# Side-chain swaps in a nanobody against Immunity protein 40

The target was Immunity protein 40 from Rhodanobacteraceae.

Target sequence: MSLPSPFLNWVRHRGVSVMDAFGTEDVALDAEDAIEAAQLLADTGVAVLGGDVFFRTAQGFELAYANWCSNPRPGENAAAYAARSIRETCDYIRDFPIRPDRTAIFALVVSEVF

Starting nanobody, numbered sequentially along the chain: AVQLQASGGGFVQPGGSLRLSCAASGFTFRRSAIGWFRQAPGKEREFVSAIIVMVGITYYADSVKGRFTISRDNSKNTVYLQMNSLRAEDTATYYCAREASTIIYGIYSPESYDVWGQGTQVTVSS

A model of the two together, with the target as the first chain:
């Protein structure tokens, strides 16, 4: 497995499965843990392509109907794209509105970039 | 249940065109990489093309670059492979496959794809 072990270990340790709630194999992290996960990819050749937002409530998981992605730009090399995608992911998560009755959790989609 | 349905194969003369479709159900399409592979009798399954659905990044085998175009329609949860300038060597059973949704890695390797559709036959002959 060529993906960075610190990232994989963090997601396995901190992540929660949303499989039972939404029928997906996604693992989601709260804001602080998702930012840490994205930062663990810095300088690894892996980009955060985007992600999806869910809410954890007293009744379980709900869709937040929110997502983001970072599209590659013309002339942008792989390292520059990966770095920008991490910054944009962290900015998105930091700016996501806080609601008192639910906690936002974030599922990242990551990929090596060429 | 996670399912992929490949269709659009057929019999065509050299130089002709076909459009394959891969319809997806039972998983989050946006978060997927969808790949096309092909297998001729007596040969190993080989990579043809792939698309990362979320951002639209496309990949092609060298043997098909310039002739094949992969695309997506998010409203129909479907990936298309437009195959132009077909040659006898393109004759094969074509399979579409999905790579795991949280980590997109090994786009060229069949081992990285965990869900496979039924094949659709493409035959290029005069």
């Amino acid at each position: 497995m060529s993906l960075p072990s610190p990232f994989l270990n963090w997601v396995r340790h901190r992540g929660v499965s949303v499989m039972d709630a939404f029928g997906t194999e996604d693992v989601a992290l709260d804001a602080e843990d998702a930012i840490e996960a994205a930062q663990l990819l810095a300088d690894t050749g892996v980009a955060v392509l985007g992600g999806d937002v869910f809410f954890r409530t007293a009744q379980g998981f709900e869709l937040a109907y929110a997502n983001w992605c970072s599209n590659p730009r013309p002339g942008e090399n792989a390292a520059a794209y990966a770095a920008r995608s991490i910054r944009e992911t962290c900015d998105y998560i930091r700016d996501f509105p806080i609601r008192p009755d639910r906690t936002a959790i974030f599922a990242l989609v990551v990929s090596e970039v060429f | 249940a996670v399912q992929l349905q490949a269709s659009g194969g057929g019999f065509v003369q050299p130089g002709g065109s076909l459009r394959l479709s891969c319809a997806a159900s039972g998983f989050t399409f946006r978060r997927s990489a969808i790949g096309w592979f092909r297998q001729a009798p007596g040969k190993e399954r080989e990579f043809v093309s792939a698309i990362i659905v979320m951002v639209g990044i496309t990949y092609y085998a060298d043997s098909v670059k310039g002739r094949f175009t992969i695309s997506r329609d998010n409203s129909k949860n479907t990936v298309y492979l437009q195959m132009n300038s077909l040659r006898a060597e393109d004759t094969a059973t074509y399979y579409c496959a999905r790579e795991a949704s949280t980590i997109i890695y090994g786009i060229y390797s069949p081992e990285s794809y965990d869900v496979w559709g039924q094949g659709t036959q493409v035959t290029v002959s005069s």

All structures and binding effects here were computed, and none was tested at the bench.

## CDR1 and the base of CDR3

Trial 1 made S32A+D114G in the binder. S32 had no stable contact, while D114 sat near the target's similarly charged E25. Taken together, the swaps appeared to favor predicted binding, and this variant became the parent, the design on which further swaps were made. Neither new residue held a contact. Binder T102 gained packing against target V109, and binder I104 lost a hydrogen bond to target S111. Relief of charge repulsion was a plausible cause, though neither swap was tested alone.

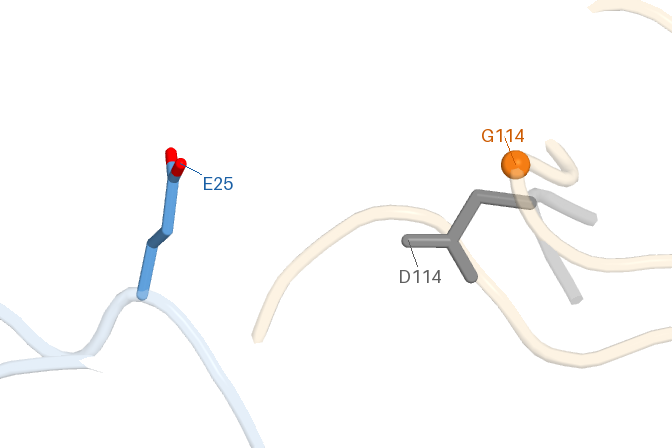
D114G beside target E25, with the old side chain in gray, the new residue in orange and the target in blue. Only one of the repeated predictions is pictured each time, with dashes for its possible hydrogen bonds; the text goes by what most predictions agree on, which may be fewer bonds.

## CDR2

Trial 2 tried I57P, replacing an isoleucine that rested against P72 in a target loop. The prediction classed it as strongly affinity-reducing. No reliable bound pose emerged, so there were no new contacts to inspect. Proline lacks a backbone NH and restricts the chain, which may have distorted CDR2.

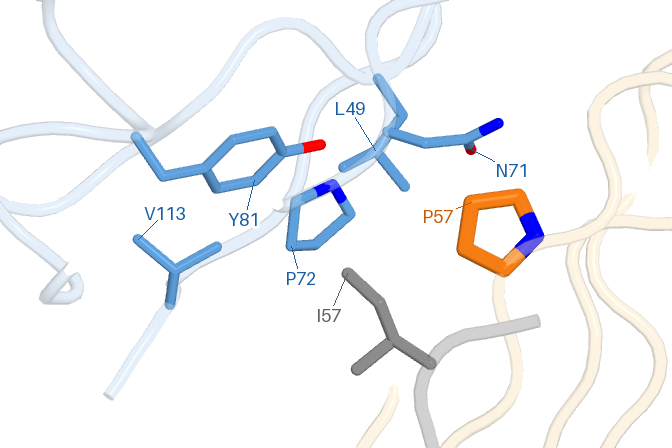
I57P with target L49, N71, P72 and Y81.

Trial 3 tested I57R at the same contact with target P72. Against the parent, it likely lost on modeled binding, by a wide margin. Again the binder could not be placed with confidence. Since two very different replacements fared alike, the simplest inference was that this spot favored isoleucine's branched, nonpolar shape.

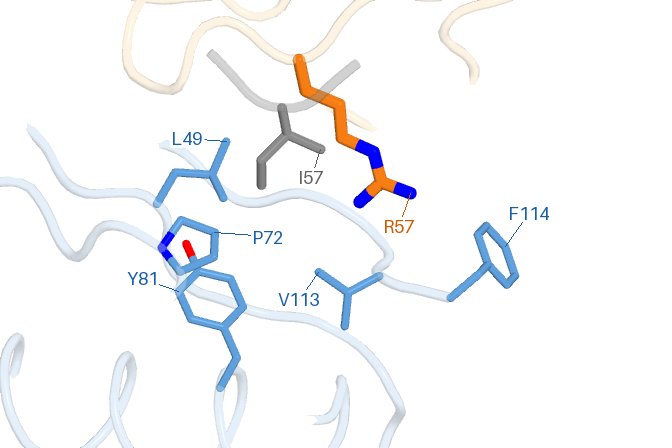
I57R with target L49, P72, Y81 and V113.

## The first half of CDR3

Trial 4 made R98S, where the binder's arginine only grazed target T24. Per the model, it probably lowered affinity. Serine made no lasting contact, and binder I103 lost its packing against target V110. The arginine may have helped position CDR3, or complemented the acidic target surface nearby.

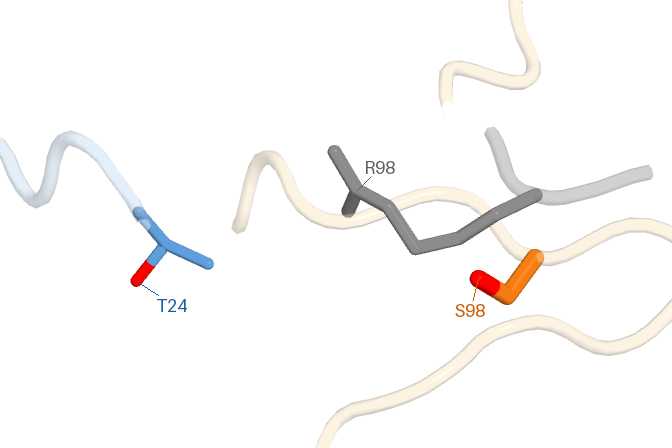
R98S beside target T24.

Trial 5 introduced T102W. The threonine lay against target V109 and shared a backbone hydrogen bond with target V110. The variant was predicted to perform better than the parent and replaced it. Tryptophan kept the backbone bond, added a hydrogen bond to the backbone of target E25, and reached the target's helical F7 and V11 and strand residue V27. Binder R31 gained hydrogen bonds to the target backbone at A107 and L108, and binder I104 regained its bond to target S111, although binder R30 lost one to target W68. The large ring probably covered hydrophobic surface that threonine could not reach.

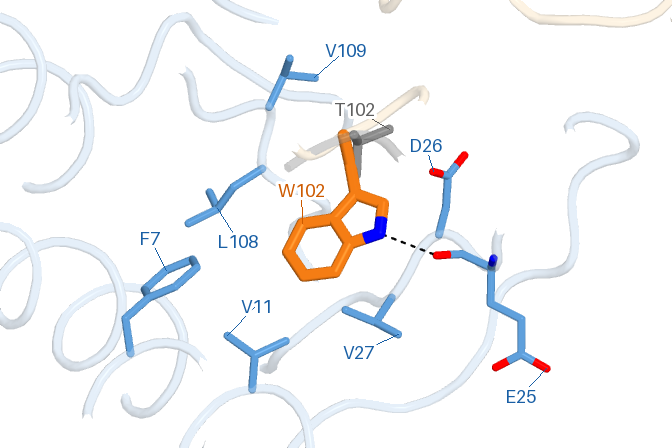
T102W among target F7, V11, E25, V27 and V109.

## The arginines of CDR1 and CDR3

Trial 6 tried R31E. Besides those backbone bonds, the arginine formed salt bridges with target D26 and D52 and leaned on target V109. On its own, the swap appeared to disfavor predicted binding heavily. The model found no trustworthy pose, plausibly because a carboxylate between two aspartates turned attraction into repulsion.

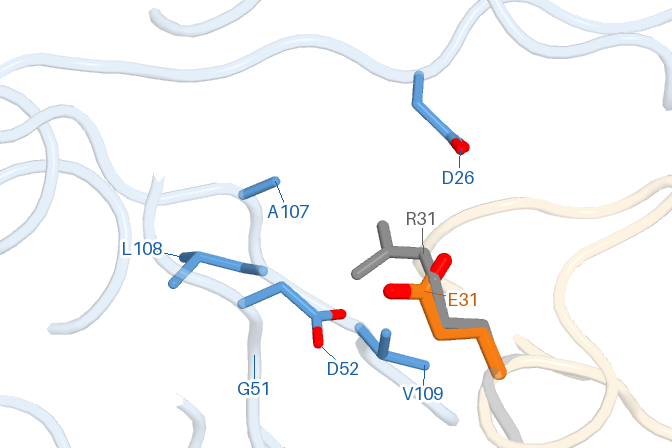
R31E laid onto the parent's pose, with target D26, D52, A107, L108 and V109.

Trial 7 made R98I, at an arginine that now brushed target G23. The mutant was classed as affinity-reducing in the prediction. Isoleucine found no steady partner, and binder R31 lost its bonds to target A107 and L108. A small polar residue and a hydrophobic one had now both disturbed contacts elsewhere, suggesting a supporting role for arginine's length or charge.

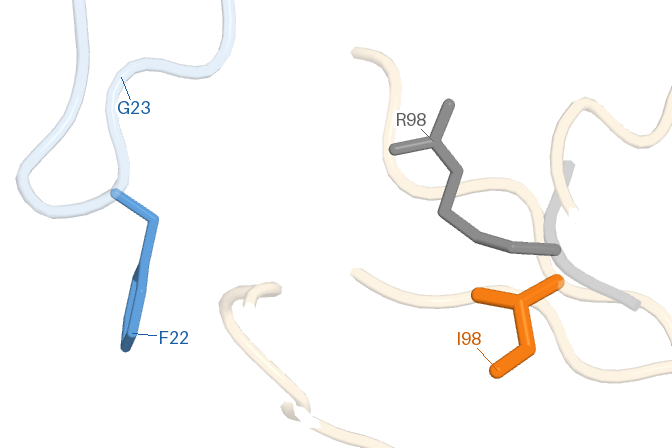
R98I near target F22 and G23.

Trial 8 combined R30E+R98K. Binder R30 had a salt bridge to target D52, a hydrogen bond to the backbone of target G51 and packing against target N67, while R98 skimmed target G23. Against the parent, the pair likely lost a great deal of modeled binding. Neither replacement held a contact, binder R31 lost both bonds to the target backbone, and binder M54 came off target G50. Charge reversal beside target D52 was a natural suspect, but position 98 had also been sensitive, so the blame could not be divided.

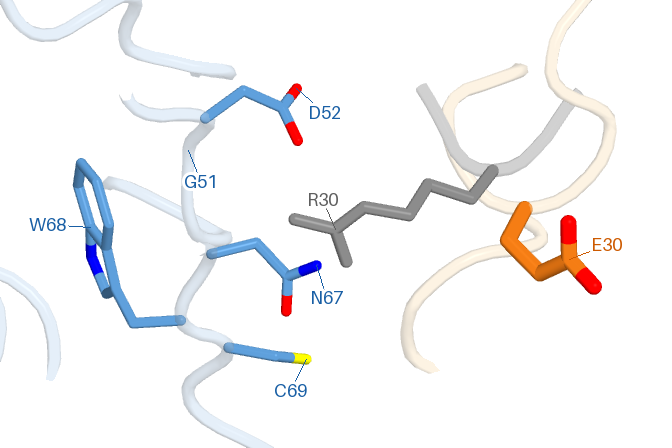
R30E with target G51, D52, N67 and W68.

## CDR3 and CDR1 along the target's strands

Trial 9 tested Y105V, where the tyrosine touched target M1, L3 and E112. Per the model, it probably boosted affinity, and it was carried forward. Valine kept only the contact with target E112, while binder R30 recovered its bond to the backbone of target W68. Valine favors extended backbones and may have suited this stretch of CDR3, which ran alongside a target strand. The local contacts alone did not explain the gain.

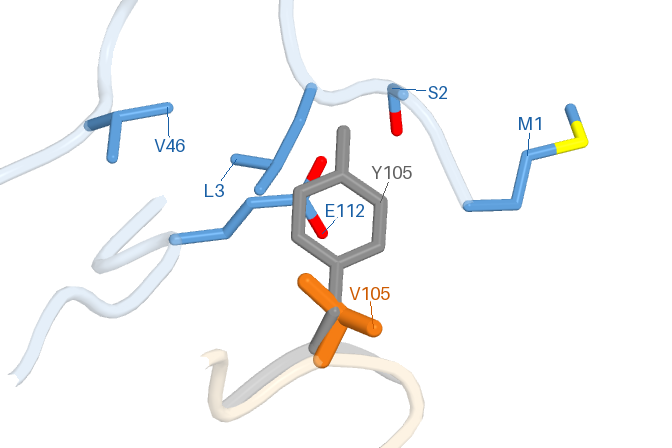
Y105V with target M1, L3 and E112.

Trial 10 made R30Y, replacing the arginine that engaged target G51, D52, N67 and W68. In the prediction, this variant performed far worse than the parent. Tyrosine only grazed target D52, N67 and C69. Binder R31 also lost its bonds to the target backbone, and binder W102 its packing on target V110. Bulk was evidently no substitute for a positive group with several hydrogen-bond donors, a reading that also fitted the R30E-containing variant.

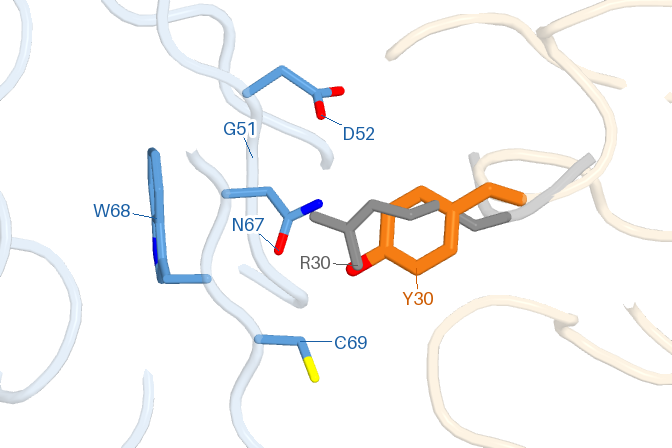
R30Y with target G51, D52, N67, W68 and C69.

Trial 11 introduced E99Y at a CDR3 position with no persistent target contact. By itself, the swap appeared to favor computed binding, and the variant became the parent. Tyrosine touched target T24 only lightly, but binder R31 gained packing against target A107, as did binder W102 against target L108. The benefit was probably indirect, from steadying the loop or removing a negative charge near an acidic surface.

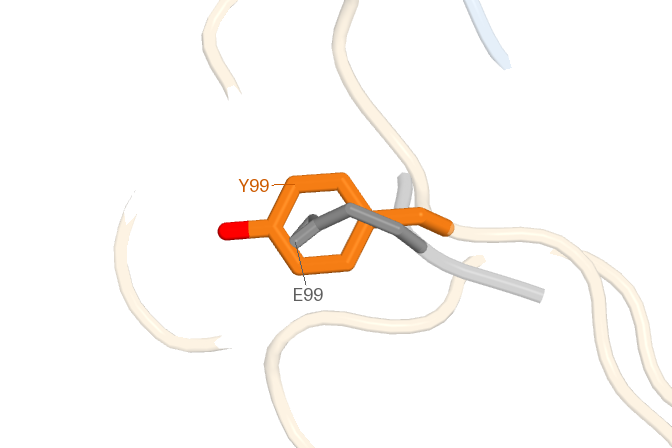
E99Y, with no target residue close enough to draw.

Trial 12 tried R31K. The arginine bridged target D26 and D52, lay against target A107 and V109, and bonded to the target backbone at A107 and L108. The model classed the mutant as affinity-reducing. Lysine kept both salt bridges but lost both backbone bonds. Binder R30 and W102 also shed contacts, and new ones elsewhere, including binder T28 to target D20, did not make up the difference. Charge seemed to be only part of the job, with arginine's flat guanidinium group supplying bonds that lysine could not.

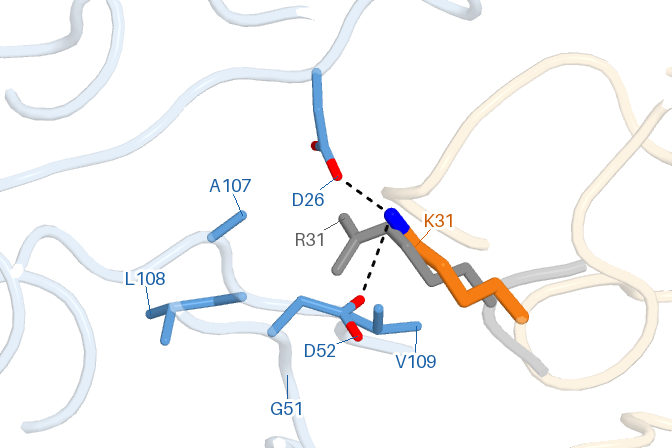
R31K among target D26, D52, A107, L108 and V109.

## The middle and base of CDR3

Trial 13 made the reversion W102T, at a tryptophan then touching target F7, V11, D26, V27, L108 and V110. Against the parent, it likely lost on predicted binding. Threonine kept the backbone bond to target V110 but packed only against target V109, and binder R31 lost some of its hold on target A107 and L108. This supported the idea that the ring's reach into the hydrophobic patch mattered.

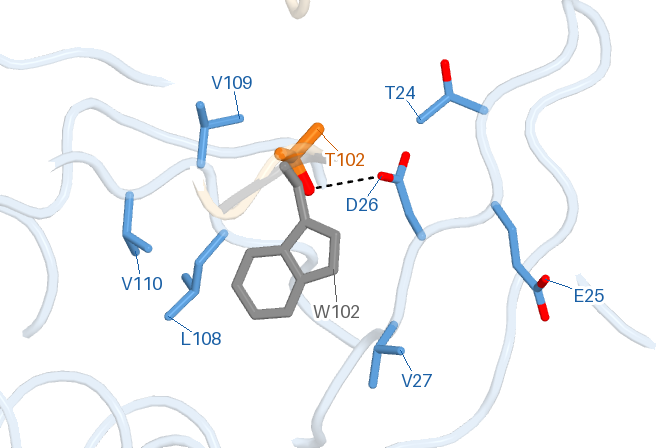
W102T with target D26, V27, L108, V109 and V110.

Trial 14 paired I104A+G106K. Binder I104 rested on target S111 and hydrogen-bonded through its backbone to target V110, S111 and E112, while G106 barely reached target E112. Per the model, the pair probably lowered affinity sharply. Yet alanine kept all those contacts, and lysine merely brushed target M1 and E112, so the contacts did not account for the drop. Lost hydrophobic bulk or lost glycine flexibility could have been responsible.

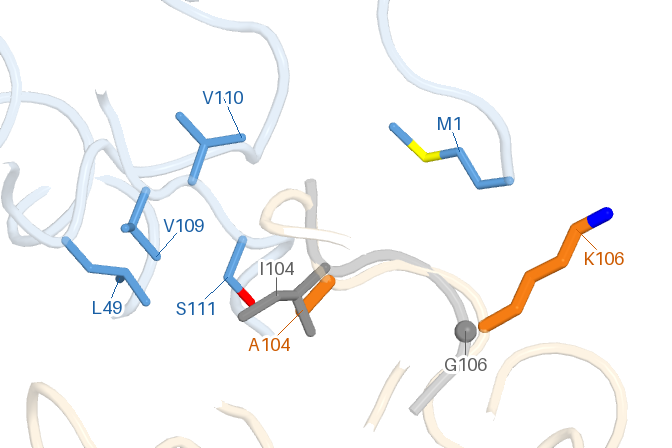
I104A+G106K with target M1, L49, V109, V110 and S111.

Trial 15 tested V115A, where the valine made glancing contact with target F22. The variant was predicted to perform on par with the parent and was not kept. Alanine had no stable contact, while binder R31 picked up packing against target F22. The valine probably contributed little to the interface.

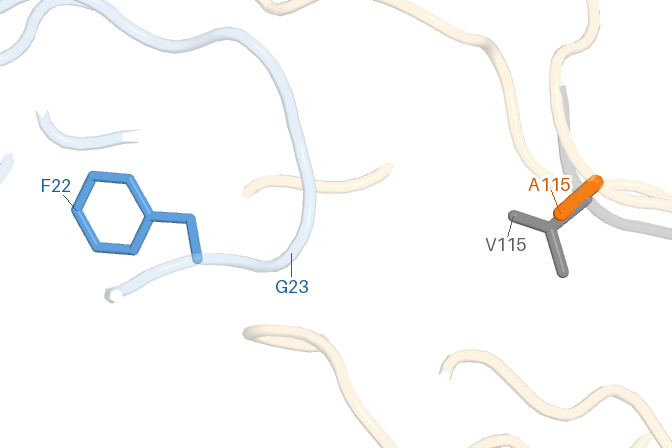
V115A near target F22 and G23.

Trial 16 combined Y99P+W102T. Binder Y99 grazed target T24, and W102 covered the patch around target F7, V11 and V27. Together, the swaps appeared to disfavor modeled binding. Proline held no contact. Threonine packed against target F22 and V109 and hydrogen-bonded with target D26, L108 and V110, while binder R31 again lost contacts at target A107 and L108. Losing the ring was a likely cause, given trial 13, but proline's share remained unknown.

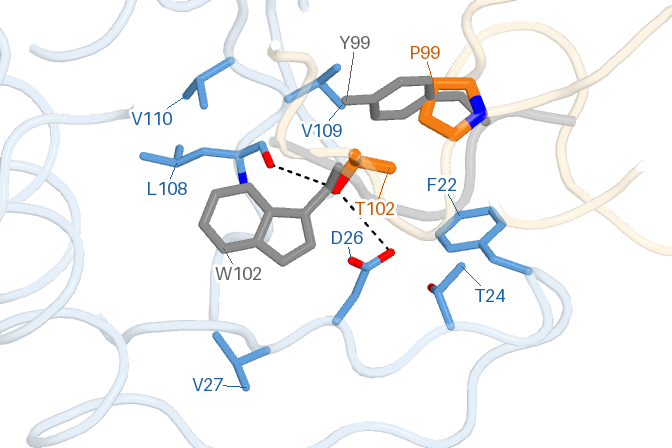
Y99P+W102T with target F22, T24, D26, V27, L108 and V109.

## The whole interface

The best design came from trial 11 and carried S32A+E99Y+T102W+Y105V+D114G. It was predicted to bind far better than the start, with a confidently modeled interface.

Final sequence: AVQLQASGGGFVQPGGSLRLSCAASGFTFRRAAIGWFRQAPGKEREFVSAIIVMVGITYYADSVKGRFTISRDNSKNTVYLQMNSLRAEDTATYYCARYASWIIVGIYSPESYGVWGQGTQVTVSS

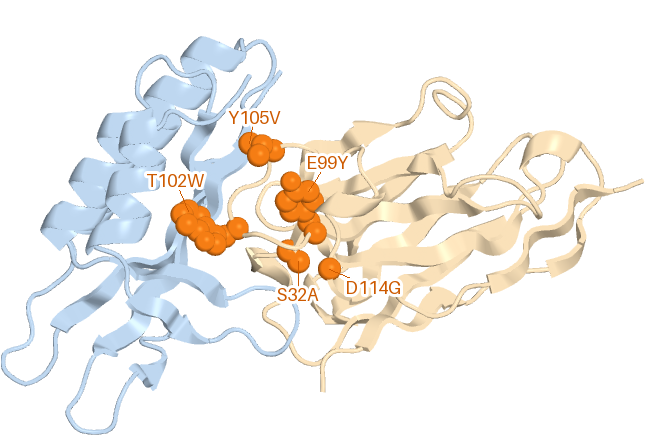
The final complex, with the target in pale blue, the binder in pale orange and side chains that differ from the start as orange spheres.

The predictions favored arginines at binder positions 30 and 31, where they could pair with the target's D26/D52 acidic patch and also bond to nearby backbone. They favored arginine at binder position 98 too, which in the final model formed a salt bridge with target D20 and a hydrogen bond with target T24.

Further along CDR3, they preferred tryptophan at 102 for the hydrophobic patch between the target's helix and strands, followed by the branched I103, I104 and V105, with the backbone paired to target V110 and E112. In CDR2, nonpolar I52, M54 and V55 gathered around target L49, though none was varied, and isoleucine was preferred at 57 against target P72.

The changes to avoid, by these predictions, were replacing those arginines (even with lysine at 31), placing acids near the target's acids, putting proline or arginine at 57, shrinking W102 to threonine, and combining I104A+G106K.